# Designing an antibody Fv against the loops of a nonstructural protein

This site poses a mixed chemical problem. It consists mostly of loops, where greasy side chains sit beside exposed backbone and charges of both signs. A binder has to cover the hydrophobic parts without stranding polar groups away from water.

The target is a nonstructural protein, or possibly one domain of it: MSLELKVGQVWRAKRPAAAGSFLCPMINDRQIIWIDSFGSEIQYDSPSVAPGRKYPKVTREAFEKWAGREVKSELPPGGEWARWNDQDRSQNK

The starting Fv is: VH: EVQLVESGPALVKPTQTLTLTCSFSGFSLSDDDVKISWIRQPPGKALEWLALIFDFDGNEYITYSSSLKTRLTISKDTSKSQVVLTMTNMDPVDTATYYCAREDNDGGGNFMPFALWGRGTLVTVSS VL: QPVLTQPPSASGTPGQRVTISCSGSSSNIGGYDVSWYQQVPGTAPKLLIYGNNKRASGVPDRFSGSKSATSASLAISGLQSEDEADYYCAAADSSGGIDAVFGGGTKLTVL

Computed backbone of the complex, before any changes:
């Protein structure tokens, strides 16, 4: 099952997880920041990537197994990550 | 070994401003996504959370206790691996042991609130 | 008054099972994970349980946590004399912005 992956997209897991702080929980979405020239490796930013740390690289296959849906248009303005809401809390914990 | 140590005055007069410092060893404030809270405990009474500060994705996040937020300021000094809490207009009811604590995550992405505590510092507010 | 309600005391004899309750609301326990802390008098609190039911590193498996609706429970089986301490529950609370809130604490006595 091949997804149309492009740099700048933000993907949410099939089973979303929380990141950030217990008082400021965010959905651990992944923003694609780089795809290699063969399209076989994906590098991404996410709420769980600490400041100054290297962005994770994964295989396209691993990313596609994890990815549920593209959510960039749902994100808050200003480059913030989506907040973990009450519905997400009750379903994913 | 990872440790947090609180420091500040043992005695403060009413109306004065309290300044407390949380110092770290065994980890760097600049190297990790370090999340620090301040919590206080009046003698013989329950714990009360005061503030949280952490950096995340290039942004600083600060949350204050809703009931005390007008009196509190929390900040980081990354160069000294310190977190500083300031509390204005101290009153005898603010007499307490003040703790700093670090929030962690487990390997499964679950939050571990207040996972590591300093030893605390007693602040007495008295004329 | 603490937002989360705990019994002020509990007691048991060595080897028994004791439970400590923590009662909240939909704005805290109902929507957020519960954590539990042990405080031996004169010392700082220590994390016991996080994520409602997960033990922190080094915590014996005789400590367990659970949550149902807006209430949480800490259970201590095989009670030992060193378990004599104060116990606090905590959770996030969204009723006035977002706060961390603690229960009032429970003094556990081992008889």
């Amino acid at each position: 099952m091949s997804l149309e992956l492009k740099v700048g997209q933000v993907w949410r897991a099939k089973r979303p997880a929380a990141a950030g702080s217990f008082l400021c929980p965010m959905i651990n979405d992944r923003q694609i920041i780089w795809i290699d020239s063969f399209g076989s490796e994906i590098q991404y930013d996410s709420p769980s990537v600490a400041p100054g740390r290297k962005y994770p690289k994964v295989t396209r296959e691993a990313f596609e197994k994890w990815a549920g849906r593209e959510v960039k248009s749902e994100l808050p303005p200003g480059g913030e990550w989506a907040r973990w809401n009450d519905q997400d809390r009750s379903q994913n914990k | 070994e990872v440790q947090l140590v609180e420091s500040g005055p043992a005695l403060v007069k009413p109306t004065q401003t309290l300044t407390l410092t949380c110092s770290f060893s065994g980890f760097s404030l600049s190297d990790d996504d370090v999340k620090i809270s301040w919590i206080r405990q009046p003698p013989g009474k329950a714990l009360e959370w005061l503030a949280l500060i952490f950096d995340f994705d290039g942004n600083e996040y600060i949350t204050y206790s809703s009931s005390l937020k007008t009196r509190l300021t929390i900040s980081k000094d990354t160069s000294k691996s310190q977190v500083v809490l300031t509390m204005t207009n101290m009153d005898p009811v603010d007499t307490a042991t003040y703790y700093c604590a670090r929030e962690d995550n487990d390997g499964g992405g679950n939050f571990m609130p207040f996972a590591l505590w300093g030893r605390g510092t007693l602040v007495t507010v008295s004329s | 008054q603490p937002v989360l309600t705990q019994p002020p005391s509990a007691s048991g004899t060595p080897g028994q099972r004791v439970t400590i309750s923590c009662s909240g609301s939909s704005s805290n326990i109902g929507g957020y994970d519960v954590s539990w802390y042990q405080q031996v008098p004169g010392t700082a609190p220590k994390l016991l349980i996080y994520g409602n039911n997960k033990r922190a590193s080094g915590v014996p498996d005789r400590f367990s946590g659970s949550k149902s609706a807006t209430s949480a429970s800490l259970a201590i089986s095989g009670l030992q004399s060193e378990d004599e301490a104060d116990y606090y529950c905590a959770a996030a609370d969204s009723s006035g912005g977002i706060d961390a809130v603690f229960g009032g604490g429970t003094k556990l006595t081992v008889l």

Every structure and binding outcome here is computed, and none is measured. Binder residues carry VH or VL, all others belong to the target, and numbering is sequential along each chain. At each step, a script makes substitutions in the current lead, meaning the best design so far.

## CDR-H3 and its neighbours at the target's F22 loop

Step 1 combines VH F111→S with VL A92→P. VH F111 lies along target A18 through F22 and P25, while VL A92, in CDR-L3, grazes F22 and L23. The predicted outcome is a decline in binding. No reliable pose emerges, plausibly because serine cannot replace the ring, though proline could also distort its loop.

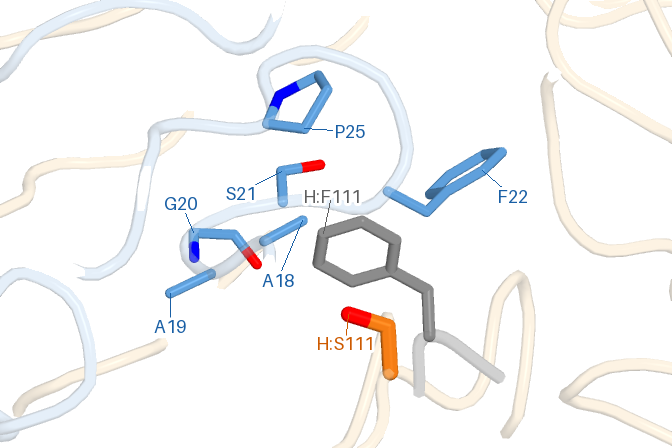
VH F111→S beside target A18 through F22 and P25, with the old side chain gray, the new one orange and the target blue. Throughout, dashed lines are the polar contacts of just the one model drawn; a bond that most other predictions lack is treated as absent in the text.

Step 2 changes that same ring on the F22 loop through VH F111→Y alone: modelled binding improves, making this the current lead. The pose shifts, and tyrosine keeps most of the packing, reaches target W84 and hydrogen-bonds to the backbone of A19 and M26. The backbone of VH G109 also bonds to W84 and R89. The hydroxyl probably helps by satisfying exposed peptide groups while the ring stays buried.

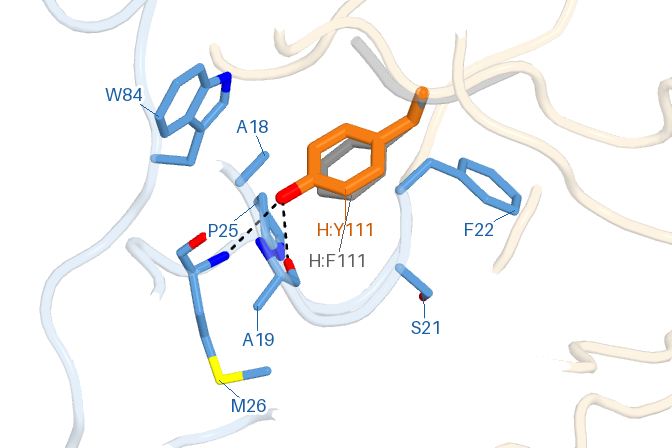
VH F111→Y with target A19, F22, M26 and W84, the old binder laid onto the new pose.

Step 3 pairs VH G109→T with VL A100→F. The glycine makes those backbone bonds to target W84 and R89, and the CDR-L3 alanine rests against F22. Were the lead to take on both, the expected result would be a large loss of binding. The pose is uncertain, but threonine may restrict the loop, or phenylalanine may crowd F22.

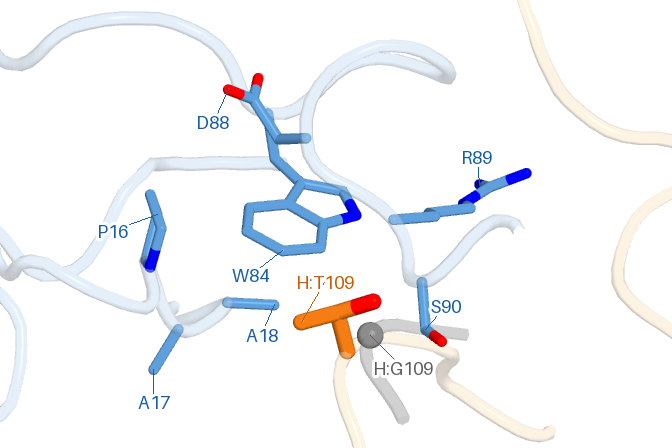
VH G109→T near target A18, W84 and R89, overlaid on the earlier pose.

Step 4 brings VH L52→N, in CDR-H2, and VH P113→A, in CDR-H3, replacing residues that touch target L23 and F22 respectively. Introducing them sharply decreases predicted affinity and leaves no dependable pose. Both take hydrocarbon away from a greasy patch, so either could be responsible.

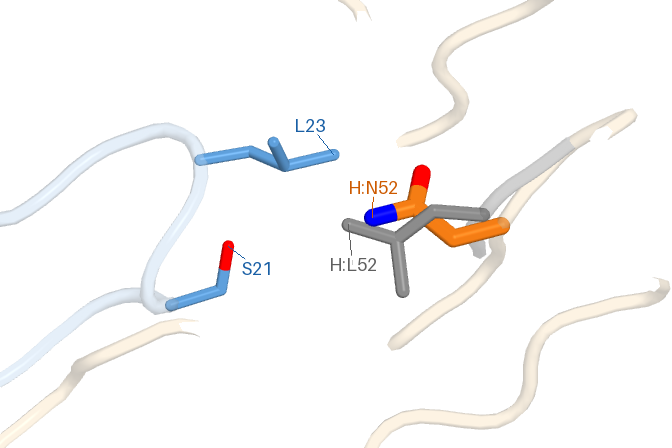
VH L52→N near target S21 and L23, overlaid on the earlier pose.

Step 5 makes VH S30→W and VH E103→S. The CDR-H1 serine brushes target R53, while the CDR-H3 glutamate lies against S21 and F22 and hydrogen-bonds to the F22 backbone. The computed outcome is a steep decline, with no trustworthy placement. Losing that backbone partner is a reasonable explanation, although the bulky tryptophan may contribute.

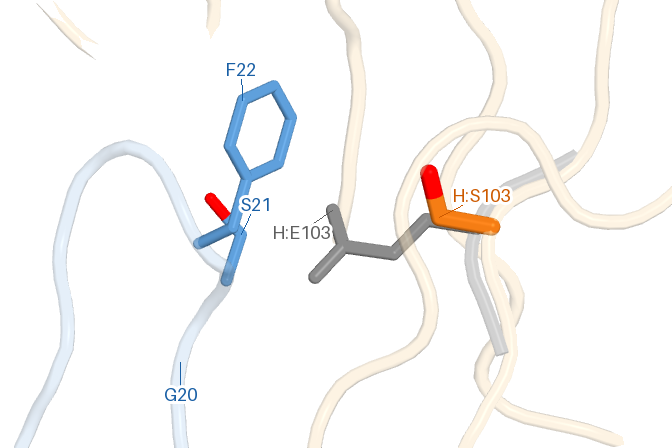
VH E103→S near target G20, S21 and F22, overlaid on the earlier pose.

Step 6 applies VH F54→Y, at a CDR-H2 contact with target G20 and S21, and VH Y111→S, at the ring spanning the F22 loop: predicted binding deteriorates badly. The complex is unresolved. As in step 1, I suspect the missing ring, but neither step tests serine alone.

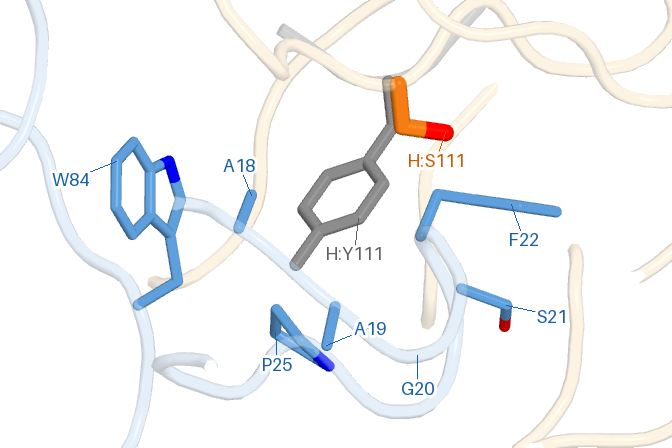
VH Y111→S near target A19, F22, P25 and W84, overlaid on the earlier pose.

Step 7 combines VH Y111→F with VL I98→R. The tyrosine bonds to the backbone of target A19 and M26, and the CDR-L3 isoleucine touches L23. With both substitutions, binding would be expected to weaken. There is no firm pose to inspect, but step 2 suggests that losing the hydroxyl is costly.

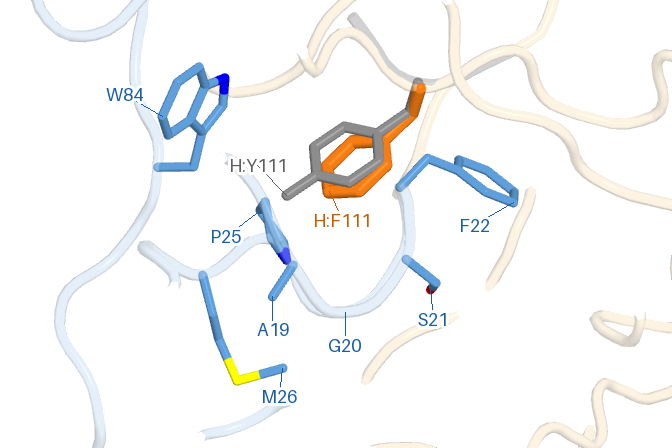
VH Y111→F near target A19, F22 and M26, overlaid on the earlier pose.

Step 8 pairs VH G109→K with VL I98→R. The glycine backbone engages target W84 and R89, and the isoleucine sits against L23. Introducing the pair increases predicted affinity, and both carry forward. Arginine hydrogen-bonds to the L23 backbone, lysine only skims W84 and R89, and VH G108 gains a backbone bond with A18. Better backbone pairing may explain the gain, which cannot be assigned to either substitution.

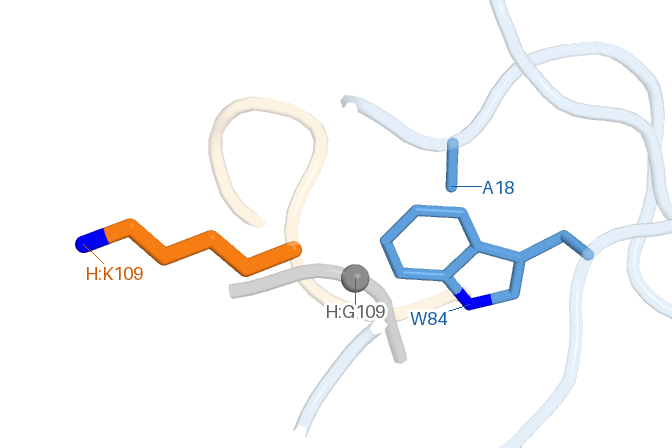
VH G109→K with target A18 and W84.

Step 9 makes VH G108→S and VH F114→W. The glycine holds that backbone bond with target A18, and the phenylalanine presses against F22. The predicted outcome is a large decline, without a credible pose. Both side chains grow, so a tight turn or a snug pocket may be disturbed.

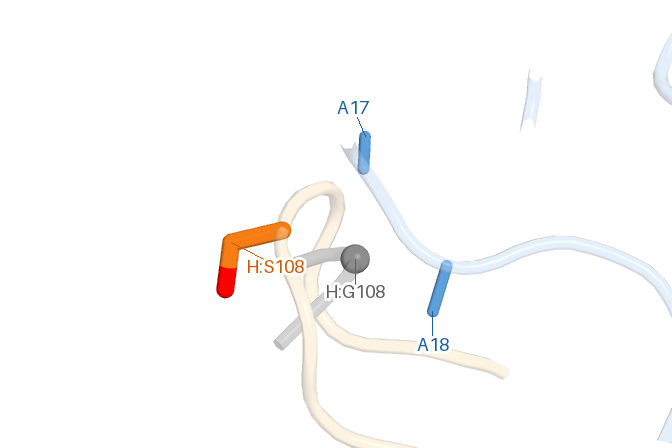
VH G108→S with target A17 and A18.

## CDR-H2, the light chain and the charged rim

Step 10 applies VH D57→K and VL D33→S. VH D57 sits near the like charge of target D45, bonds to W81 and pairs backbones with P47 and V49. VL D33, in CDR-L1, forms a salt bridge with R89 near D86. Modelled binding deteriorates greatly against the current lead. Lysine gains a salt bridge to D45, but the other VH 57 contacts and the R89 bridge disappear. Relieving charge repulsion apparently cannot repay those losses.

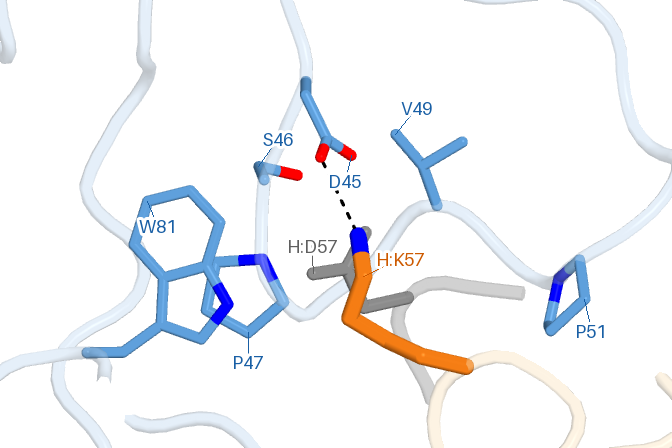
VH D57→K with target D45, P47, V49 and W81.

Step 11 combines VH F56→I with VL D99→T. The ring contacts target M26 and P47, while the aspartate hardly reaches L23. Were the lead to adopt both, predicted binding would improve, so both carry forward. Their own partners stay the same, but VH N105 gains a bond to the A18 backbone, VL A92 meets F22 and VL R98 meets C24. The interface may settle better, though the contacts offer no clear cause.

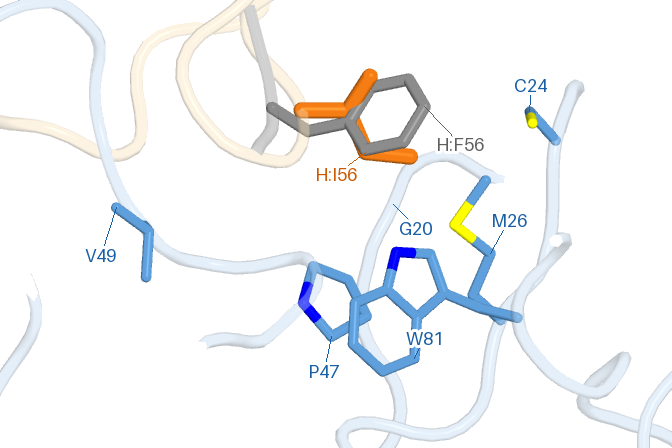
VH F56→I with target M26, P47 and W81.

Step 12 is the reversion VL R98→I, at a residue now touching target C24. Introducing it leaves predicted affinity about unchanged, and the lead keeps arginine. Isoleucine returns to L23, so either side chain seems serviceable. This hints that VH K109 matters more in step 8, although the background differs.

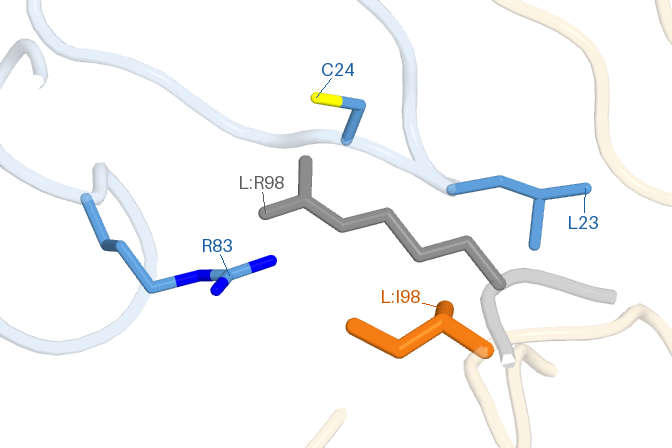
VL R98→I with target L23, C24 and R83.

Step 13 makes VH D31→T and VL Y32→K. The CDR-H1 aspartate has no persistent partner, and the CDR-L1 tyrosine leans on target P25 and R83. The computed outcome is an improvement, giving a new lead. Lysine forms a salt bridge with D86, threonine brushes A50, and VH K109 settles against W84. Charge pairing is an attractive explanation, but the lysine is not tested alone.

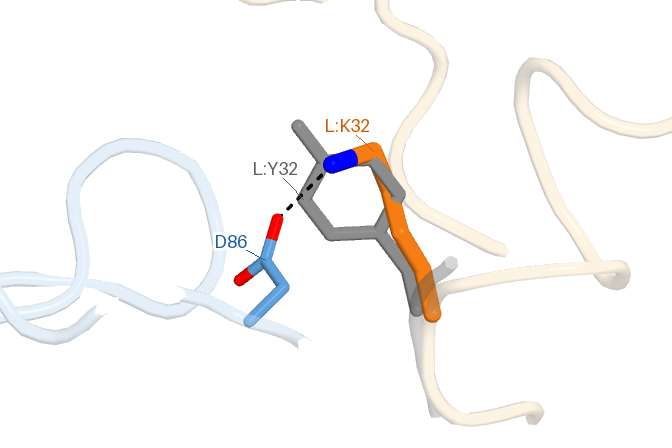
VL Y32→K with target D86, the old binder laid onto the new pose.

## The hydrophobic centre and its flanks

Step 14 applies VH G107→N, at a glancing contact with target A17, and VL A100→F, against F22 and L23: predicted binding deteriorates severely. Asparagine finds no steady partner. Phenylalanine still touches F22 and L23, but VH D57 loses its packing with W81, and VH K109 loses contacts with W84 and R89. Together with step 3, this suggests that extra bulk here pushes other parts of the interface apart.

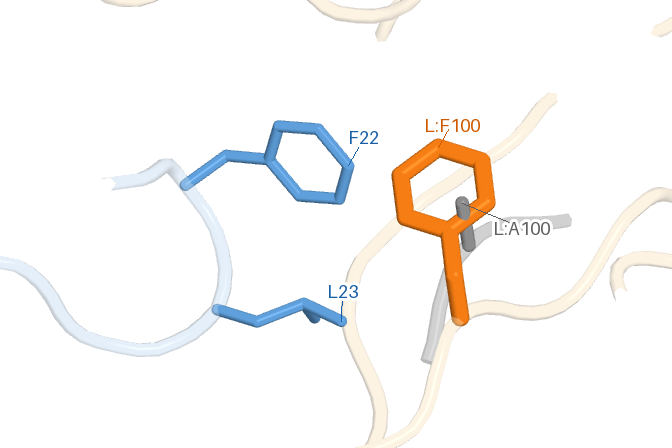
VL A100→F with target F22 and L23.

Step 15 pairs VH Y111→L with VL K32→A. The tyrosine covers the target's F22 loop and bonds to its backbone, while the lysine pairs with D86. With both substitutions, a large loss of binding would be expected. Leucine retains some packing but loses P25, R89 and the backbone bonds, and alanine makes no lasting contact. Lost polar interactions at either position could account for it.

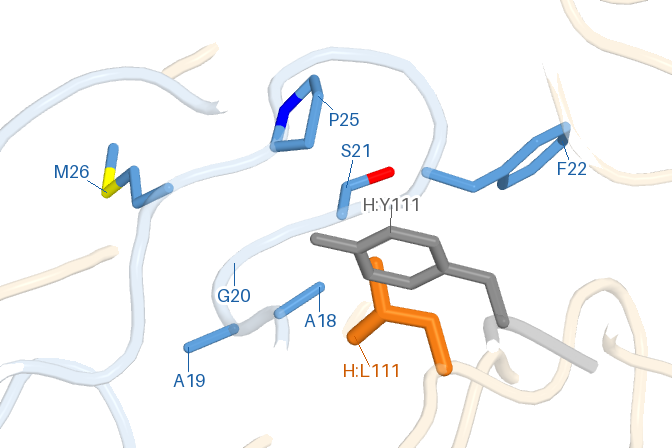
VH Y111→L with target A19, F22, P25 and M26.

Step 16 brings VH D57→H and VH K109→T. The aspartate contacts target S46, P47 and W81, and the lysine runs along W84, R89 and N92, bonding to the S90 backbone. Introducing them decreases predicted affinity. Histidine hydrogen-bonds to D45 and still touches P47 and W81 but no longer bonds to them, while threonine keeps only the backbone bond to R89. Again, engaging D45 seems not to cover the losses.

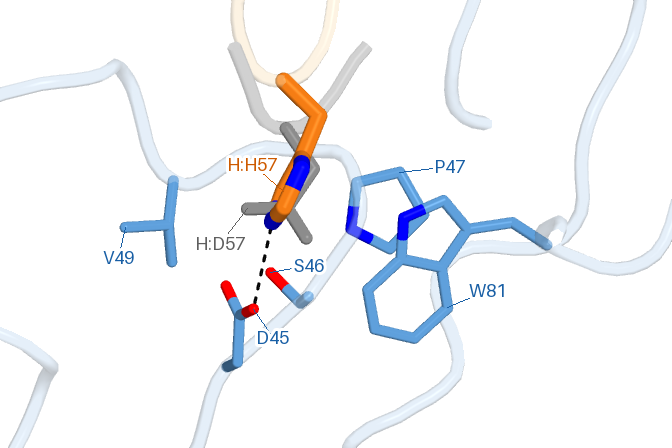
VH D57→H with target D45, S46, P47 and W81.

Step 17 makes VH Y111→K alone, replacing the ring that spans target A18, A19, S21, F22, P25 and R89. The predicted outcome is a steep decline. In a shifted pose, lysine touches F22 and bonds to the A18 backbone, while CDR-H2 loses contacts with S46, P47 and P51. A flexible hydrogen-bond donor apparently cannot replace a broad, rigid ring.

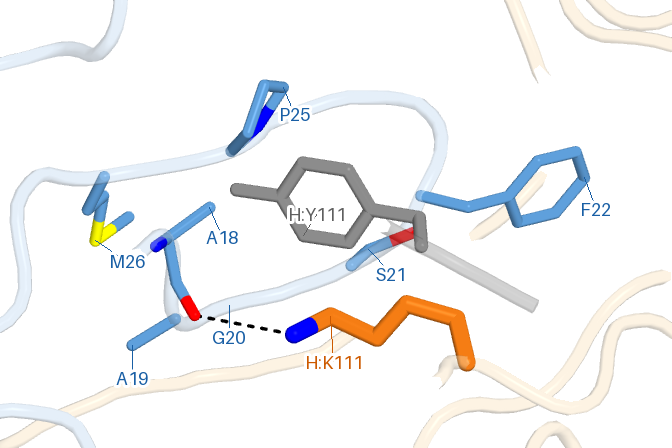
VH Y111→K with target A18, F22, P25 and M26.

Step 18 applies VH Y61→T, at a faint CDR-H2 contact with target R83, and VH P113→N, against F22: modelled binding falls far below the current lead. No convincing pose remains. As in step 4, losing proline may cost both packing and loop shape, though neither step isolates it.

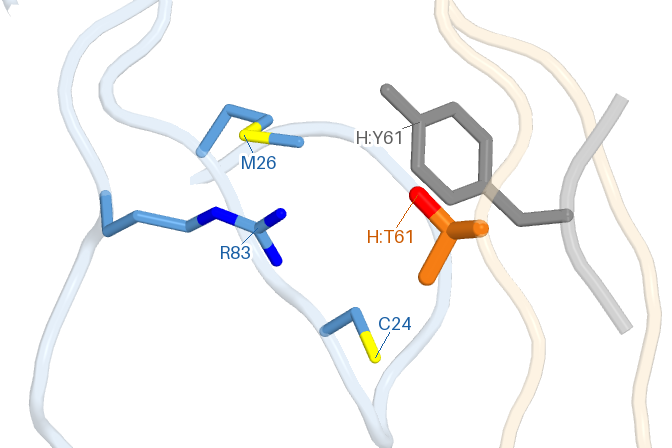
VH Y61→T with target C24, M26 and R83.

## The whole interface

The best design is the lead from step 13, predicted to bind far better than the start and with a confidently modelled interface. It carries VH D31→T, F56→I, G109→K and Y at position 111 (F111→Y), plus VL Y32→K, I98→R and D99→T.

Its sequence is: VH: EVQLVESGPALVKPTQTLTLTCSFSGFSLSTDDVKISWIRQPPGKALEWLALIFDIDGNEYITYSSSLKTRLTISKDTSKSQVVLTMTNMDPVDTATYYCAREDNDGGKNYMPFALWGRGTLVTVSS VL: QPVLTQPPSASGTPGQRVTISCSGSSSNIGGKDVSWYQQVPGTAPKLLIYGNNKRASGVPDRFSGSKSATSASLAISGLQSEDEADYYCAAADSSGGRTAVFGGGTKLTVL

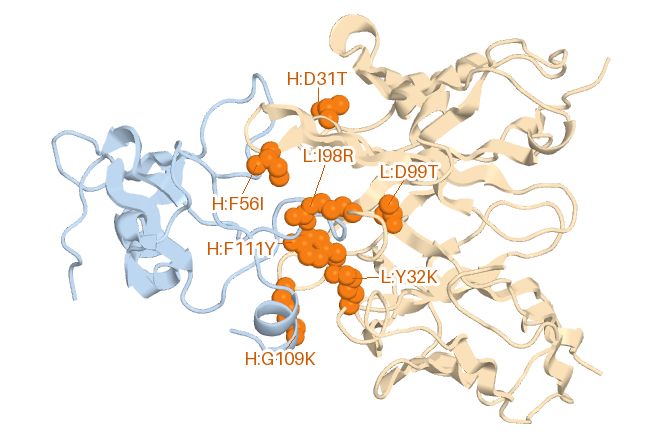
The final complex, with the target pale blue, the binder pale orange and side chains that differ from the start as orange spheres.

The predictions favor a close-fitting hydrophobic cradle for target F22 and L23, built from VH W49, L52, P113 and F114 and the small VL A92 and A100. They also favor hydrogen-bond partners for that loop's backbone, supplied by VH E103, G108 and Y111. Tyrosine at VH 111 has the clearest support, beating both phenylalanine and lysine in single substitutions.

Around the rim, the evidence comes mostly from paired substitutions. It favors aspartate at VH 57 by target P47 and W81, lysine at VH 109 along W84 and R89, and complementary charges at VL K32 and D33 facing target D86 and R89. VL 98 accepts arginine or isoleucine. For good predicted binding, avoid removing the VH 111 ring, enlarging the cradle's side chains or making them polar, and trading established hydrogen bonds for a contact with target D45.